# Mutating a minibinder against a Thoeris anti-defense 2-like protein

A helical glutamine stood out in the site studied here, because the binder met it with both nonpolar side chains and backbone. It belonged to a Thoeris anti-defense 2-like domain-containing protein from Lactobacillaceae, possibly represented here by just one domain.

Target sequence: MNFGKAIEALKQGYKVARKGWNGKNQYIQYIPSKILNKQLKHDEKYTFSDVLAIKTSNDVIQVGWLATQTDMLAQDWEILPAMAIN

Starting minibinder, 94 residues: SKEEEKKIAKNARKLIKKAAAIEKKLAKKEKLTPEEQKLYDKVLKPGGENAEFYIEPDFIFQLRGGPEAVLKLPDEELADIFSPEFQEFLLEYQ

All structures and outcomes were computed, and no experiment backs these predictions of interface quality.

The binder's third helix made most of the contacts. Its F59 lay against target I31, I35, L36 and Q39, with I60 and L63 also touching target Q39. Each round mutated the best design so far, the current lead, and was compared with it. Residues below are the binder's unless marked as the target's.

## Round 1: Y54L and I55F

With Y54L and I55F, the modelled interaction got much weaker, and both were dropped. On helix 3, Y54 had hydrogen-bonded to the backbone of target M83, while I55 rested against target G13, P32 and I35. Leucine lacks tyrosine's hydroxyl and phenylalanine may have crowded the isoleucine's space, but the variant had no reliable placement in which to examine either idea.

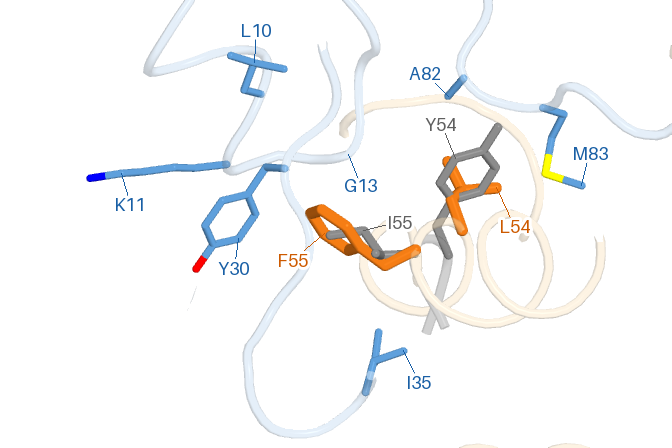
Y54L and I55F near target G13, Y30, I35 and M83, with old side chains gray, new ones orange and target residues blue. Only one of the repeated predictions is pictured each time, with dashes for its possible hydrogen bonds; some don't hold up in repeat predictions, and the text doesn't count them.

## Round 2: D80Y and S83D

D80Y and S83D made the design less likely to bind, by the model, and were not kept. D80 on helix 5 had held target K38 through a salt bridge and a backbone hydrogen bond; the loop residue S83 only grazed that lysine. The new pose was uncertain. Possibly an aspartate at 83 could not replace the charge removed from 80.

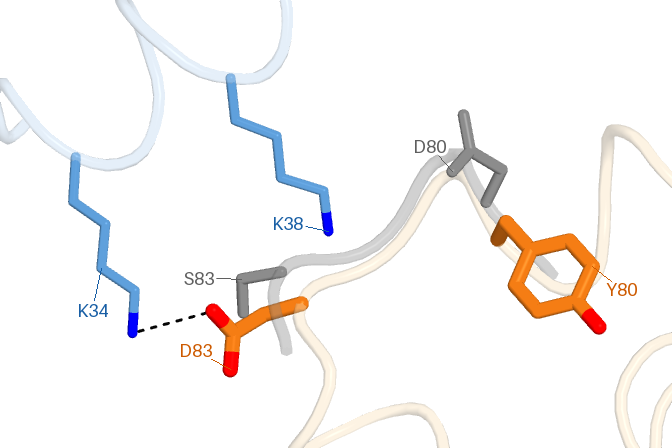
D80Y and S83D beside target K34 and K38.

## Round 3: A51P

A51P strengthened the modelled interaction and became the current lead. Alanine and proline both rested against target Q12, while D58 lost a hydrogen bond to target N86, so the contacts did not explain the gain. Proline restricts the backbone and may have steadied this early part of helix 3.

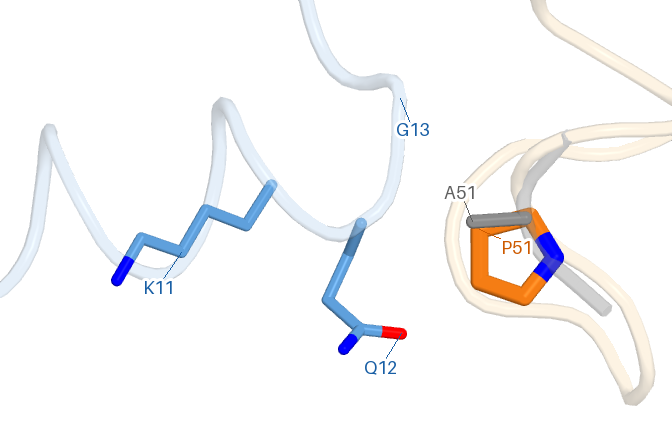
A51P beside target K11, Q12 and G13.

## Round 4: F53K and D58N

The pair F53K and D58N was far less likely to bind, by the model, and was set aside. Both sat on helix 3, where F53 had no lasting target contact and D58 formed a salt bridge with target K15. Asparagine removes that negative charge, but with two changes and no dependable pose, neither could be singled out.

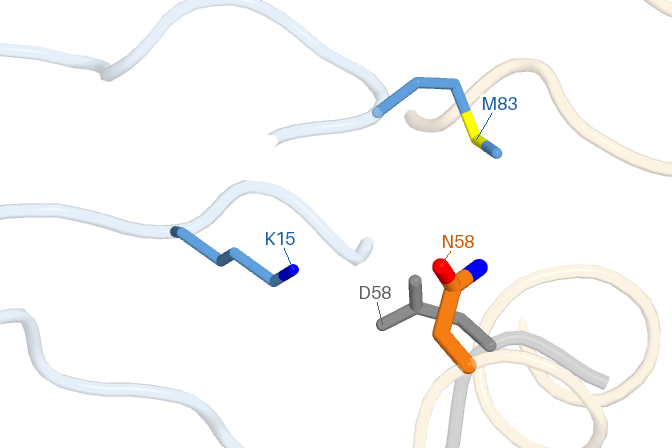
D58N with target K15 and M83.

## Round 5: Q62N and F86L

Q62N with F86L sharply weakened the modelled interaction, leaving the current lead in place. Q62 had reached from helix 3 to the target's strands, hydrogen-bonding to target Y27 and Q29 and touching target I61. Asparagine carries the same amide on a shorter arm and may have fallen short. However, the pose was unreliable, and F86, with no steady target contact, could have supported helix 6.

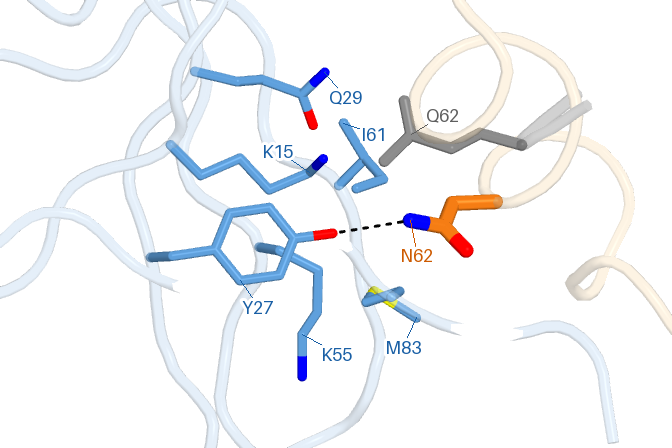
Q62N near target Y27, Q29 and I61.

## Round 6: D58N

D58N alone was less likely to bind, by the model, and was discarded. The salt bridge to target K15 gave way to a hydrogen bond with the backbone of target N86, apparently a poor trade in this background. The decline was smaller than when F53K had accompanied it.

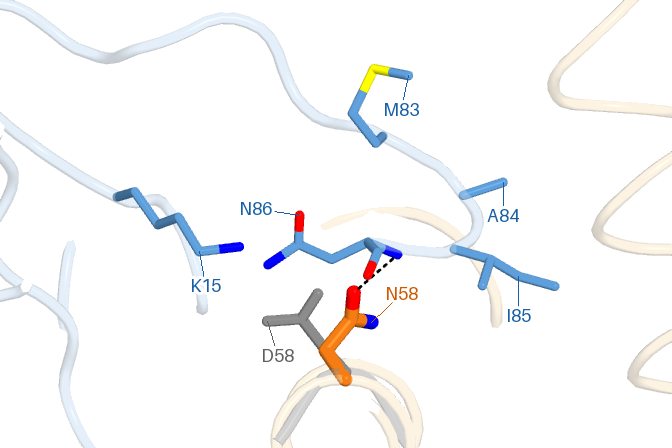
D58N between target K15 and the stretch from target M83 to N86.

## Round 7: I60N, D80Q and I81L

The modelled interaction became far weaker with I60N, D80Q and I81L, so none was retained. I60 had leaned on target Q39, the backbone of I81 had hydrogen-bonded to it, and D80 had paired with target K38. Losing a nonpolar contact and a charge together may have loosened this region, although no trustworthy pose emerged.

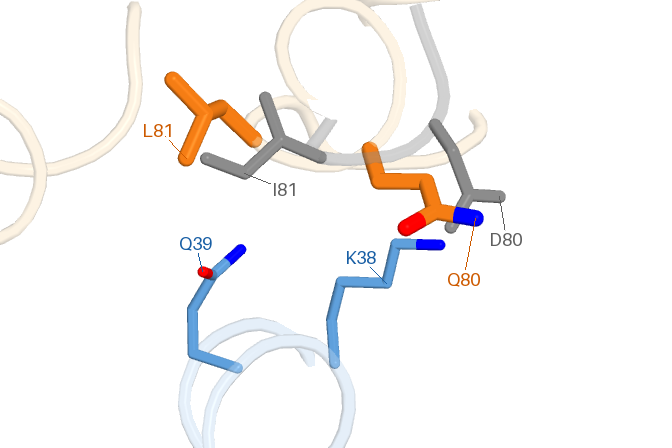
D80Q and I81L near target K38 and Q39, with the variant overlaid on the earlier design's pose.

## Round 8: Y54H, Q62N and L63S

Y54H, Q62N and L63S left the design much less likely to bind, by the model, and were rejected. In the current lead, Y54 only brushed target G13, K15 and A82, Q62 bonded to target Y27 and Q29, and L63 covered target Q39. The variant could not be placed with confidence. Shortening both 62 and 63 plausibly cost helix 3 polar reach and nonpolar surface.

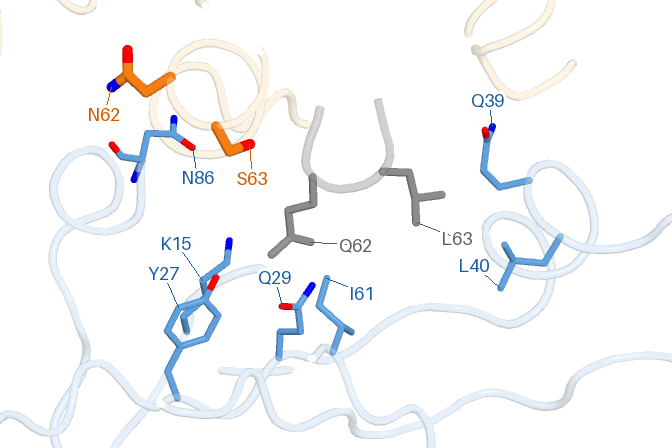
Q62N and L63S near target Y27, Q29, Q39 and L40, superimposed on the earlier design's pose.

## Round 9: Q62I, L63S and E85Y

Q62I, L63S and E85Y also made the modelled interaction much weaker and went no further. Isoleucine cannot make glutamine's side-chain bonds to target Y27 and Q29, serine offers target Q39 little to pack against, and tyrosine cannot keep the salt bridge from E85 on helix 6 to target K34. Without a credible pose, their shares of the loss remained unknown.

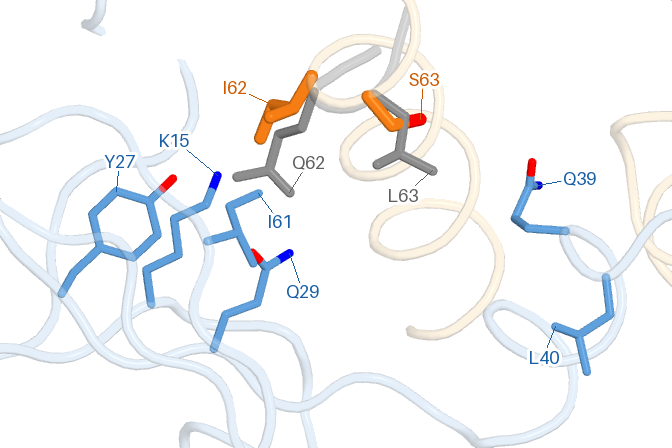
Q62I and L63S near target Y27, Q29, Q39 and L40.

## Round 10: Y93F

Y93F left the modelled interaction essentially unchanged, and the current lead stayed. Neither ring made lasting contact with the target from this loop near the binder's end, so the hydroxyl seemed to matter little.

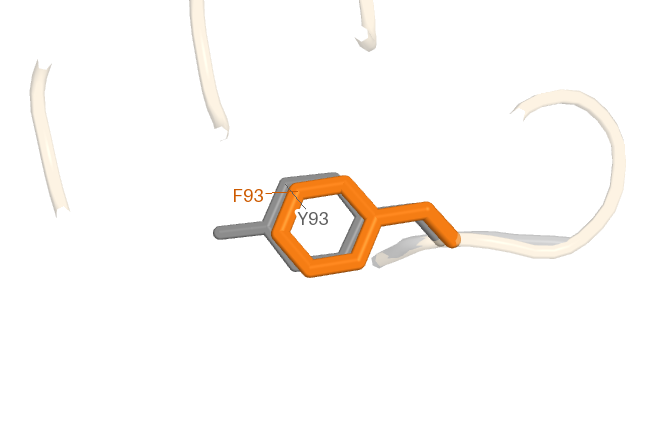
Y93F, with no target residue near enough to draw.

## Round 11: P57L, D58N and P74S

Together, P57L, D58N and P74S were more likely to bind, by the model, and all entered the current lead. P57 had made no steady target contact, whereas L57 packed against target I85. N58 only skimmed target K15 and Q29, and loop position 74 stayed out of contact. E23 gained a contact with target A84, while E52 lost its hold on target P32 and K34.

Leucine suits an isoleucine partner and fits mid-helix better than proline, which may have offset the lost salt bridges. No variant isolated it, but D58N had hurt on its own, suggesting that its companions supplied the gain.

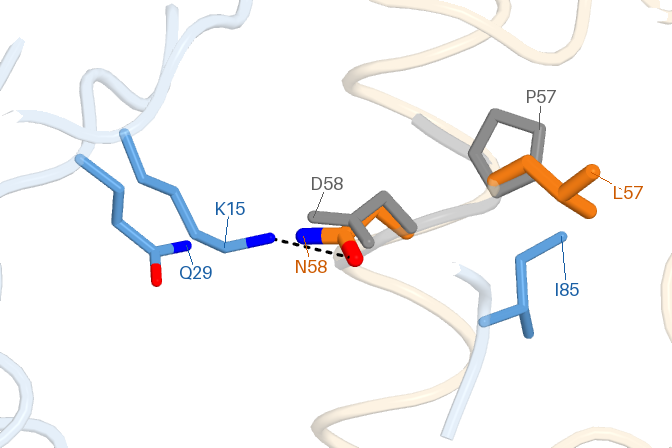
P57L and D58N near target K15, Q29 and I85.

## Round 12: E23F, P46H and E56D

E23F, P46H and E56D greatly weakened the modelled interaction and were abandoned. E23 on helix 1 had touched target A84, and E56 on helix 3 had touched target I35. The loop residue P46 had nestled against target G13 and Y14, with a backbone hydrogen bond to the latter. Any of these contacts could have suffered, as the new pose was unreliable.

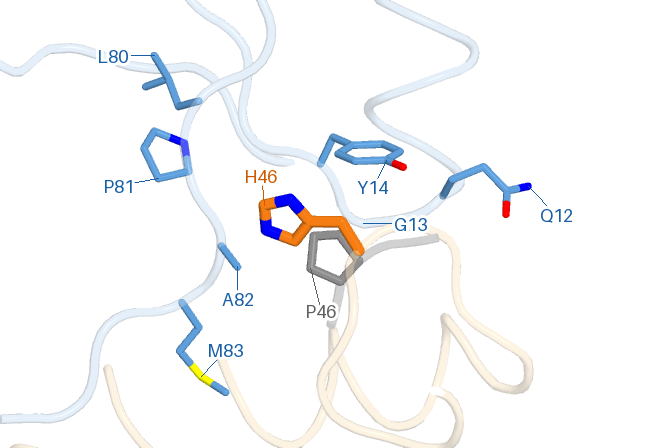
P46H near target Q12, G13, Y14 and A82.

## Round 13: P46A and F82P

By the model, P46A with F82P was less likely to bind, and neither was adopted. The pose shifted: A46 lost steady contact with the target, as did loop position 82, which had grazed target K38. Backbone hydrogen bonds from G47 to target Q12 and from D80 to target K38 disappeared, along with F61's packing on target I85. Helix 1 picked up contacts with target P81 and M83, apparently too little to compensate.

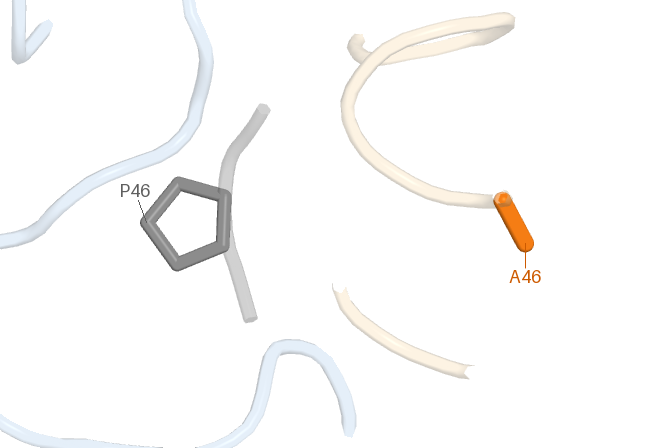
P46A, with the old binder overlaid on the new pose and no target residue within drawing range.

## Round 14: E23S, P51T and Y54L

The modelled interaction got weaker with E23S, P51T and Y54L, and the current lead was kept. S23 and T51 exchanged packing on target A84 and Q12 for hydrogen bonds to the backbone of target I85 and Q12, respectively. L54 gave up tyrosine's contact with target G13 and only brushed target I85. E52 regained its salt bridge to target K34, but P46 lost its packing on target G13 and its bond to target Y14. The new polar contacts may have counted for less than the fit around that glycine.

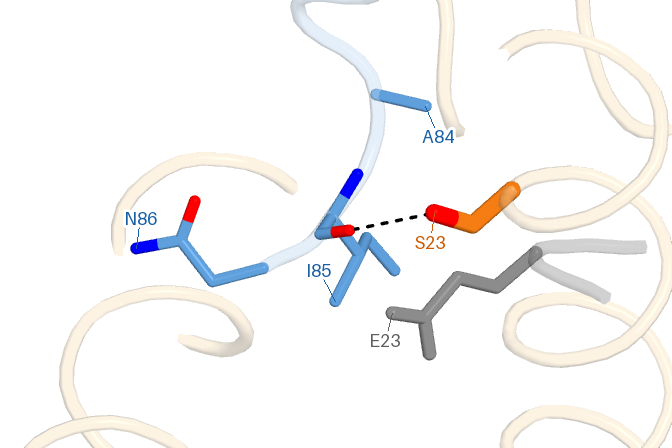
E23S beside target A84, I85 and N86.

## Round 15: E23R, P46K and L57V

E23R, P46K and L57V produced a design far less likely to bind, by the model, and were dropped. They reversed a charge next to target A84, put a flexible lysine where proline had met target G13 and Y14, and shortened the side chain touching target I85. No convincing pose showed which mattered most.

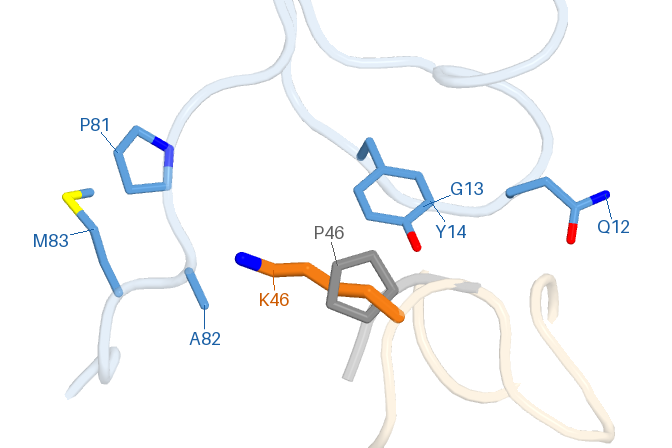
P46K near target Q12, G13, Y14 and A82.

## Round 16: P46F

P46F alone made the modelled interaction much weaker and was not carried forward. Phenylalanine kept none of proline's contacts with target G13 and Y14. Also lost were the G47 bond to target Q12, the D80 backbone bond to target K38 and the E85 salt bridge to target K34. Y40 and V43 now touched target M83, and E52 paired with target K34, but the spread of losses suggested that proline had helped seat the whole binder.

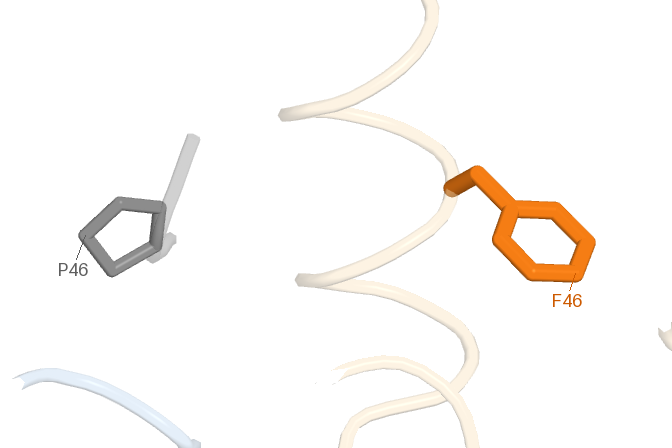
P46F, with the old binder placed on the new pose and no target residue close enough to show.

## Round 17: P46L

With P46L the design was much less likely to bind, by the model, so proline stayed. Leucine made no steady target contact, and the same G47, D80 and E85 interactions vanished. New contacts from E52, E56 and F59 to target K34, Q39 and L40, respectively, did not rescue it. Since even small alanine had lost contact here, albeit alongside F82P, proline's rigid ring probably mattered more than size or hydrophobicity alone.

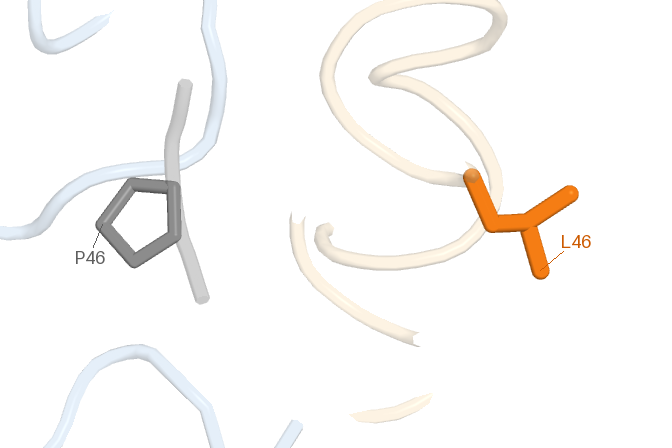
P46L, with the old binder superimposed on the new pose and no target residue near enough to appear.

## Round 18: F53K and S83A

F53K and S83A made the modelled interaction stronger, and both joined the current lead. K53, like phenylalanine, had no lasting target contact, and A83, like serine, only grazed target K38. Next to position 53, however, E52 recovered its packing on target P32 and its salt bridge to target K34. The benefit was probably indirect and could not be assigned to either mutation. F53K had been part of the large decline in round 4, so its effect may depend on its companions.

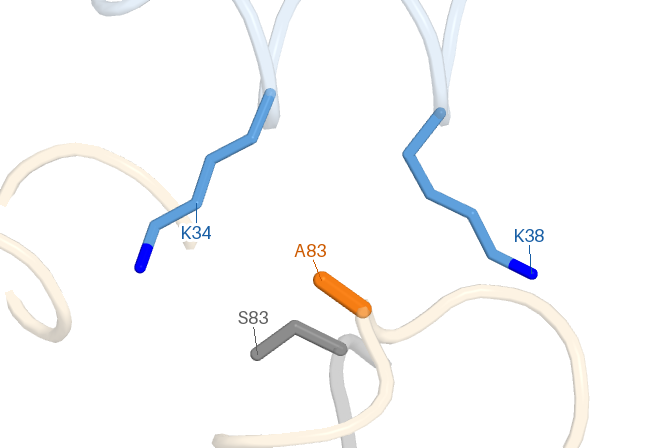
S83A near target K34 and K38.

## The final design

The best design overall carried A51P, F53K, P57L, D58N, P74S and S83A. By the model, it was far more likely to bind than the start, and its interface was predicted with confidence.

Final sequence: SKEEEKKIAKNARKLIKKAAAIEKKLAKKEKLTPEEQKLYDKVLKPGGENPEKYIELNFIFQLRGGPEAVLKLSDEELADIFAPEFQEFLLEYQ

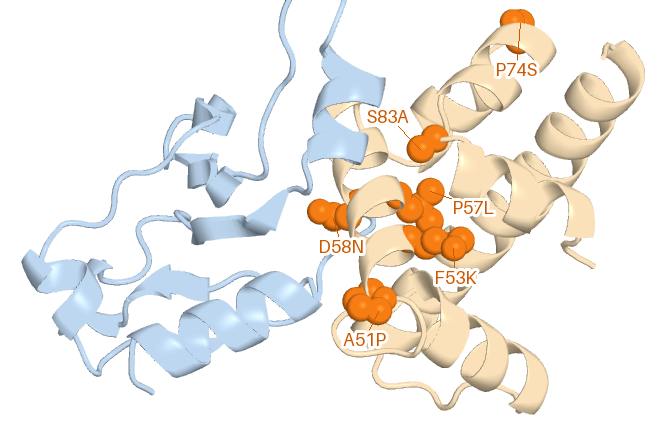
The final complex, with the target pale blue, the binder pale orange and side chains that differ from the start as orange spheres.

## What this target wants from a binder

The predictions favored proline at 46, packed against target G13, Y14 and A82, with G47 bonding backbone to backbone with target Q12. Proline was also preferred to alanine at 51.

Along helix 3, the favored designs kept nonpolar I55, F59, I60 and L63 over the target surface running from I31 to L40, Y54 against target G13, and a glutamine at 62 long enough to reach target Y27 and Q29. F61 and P67 covered target I85. Leucine at 57 arrived with a gain but had no steady contact in the final complex. Acidic E52 and E85 paired with target K34 and D80 with target K38, while the backbone of I81 held target Q39. Position 58 could be a neutral asparagine, hydrogen-bonded to target K15, though that mutation fared well only with P57L and P74S.

The clearest change to avoid was replacing P46. The predictions also argued against removing the charge at 80, shortening Q62 or making 60 and 63 polar, although that evidence came only from combined mutations with uncertain poses.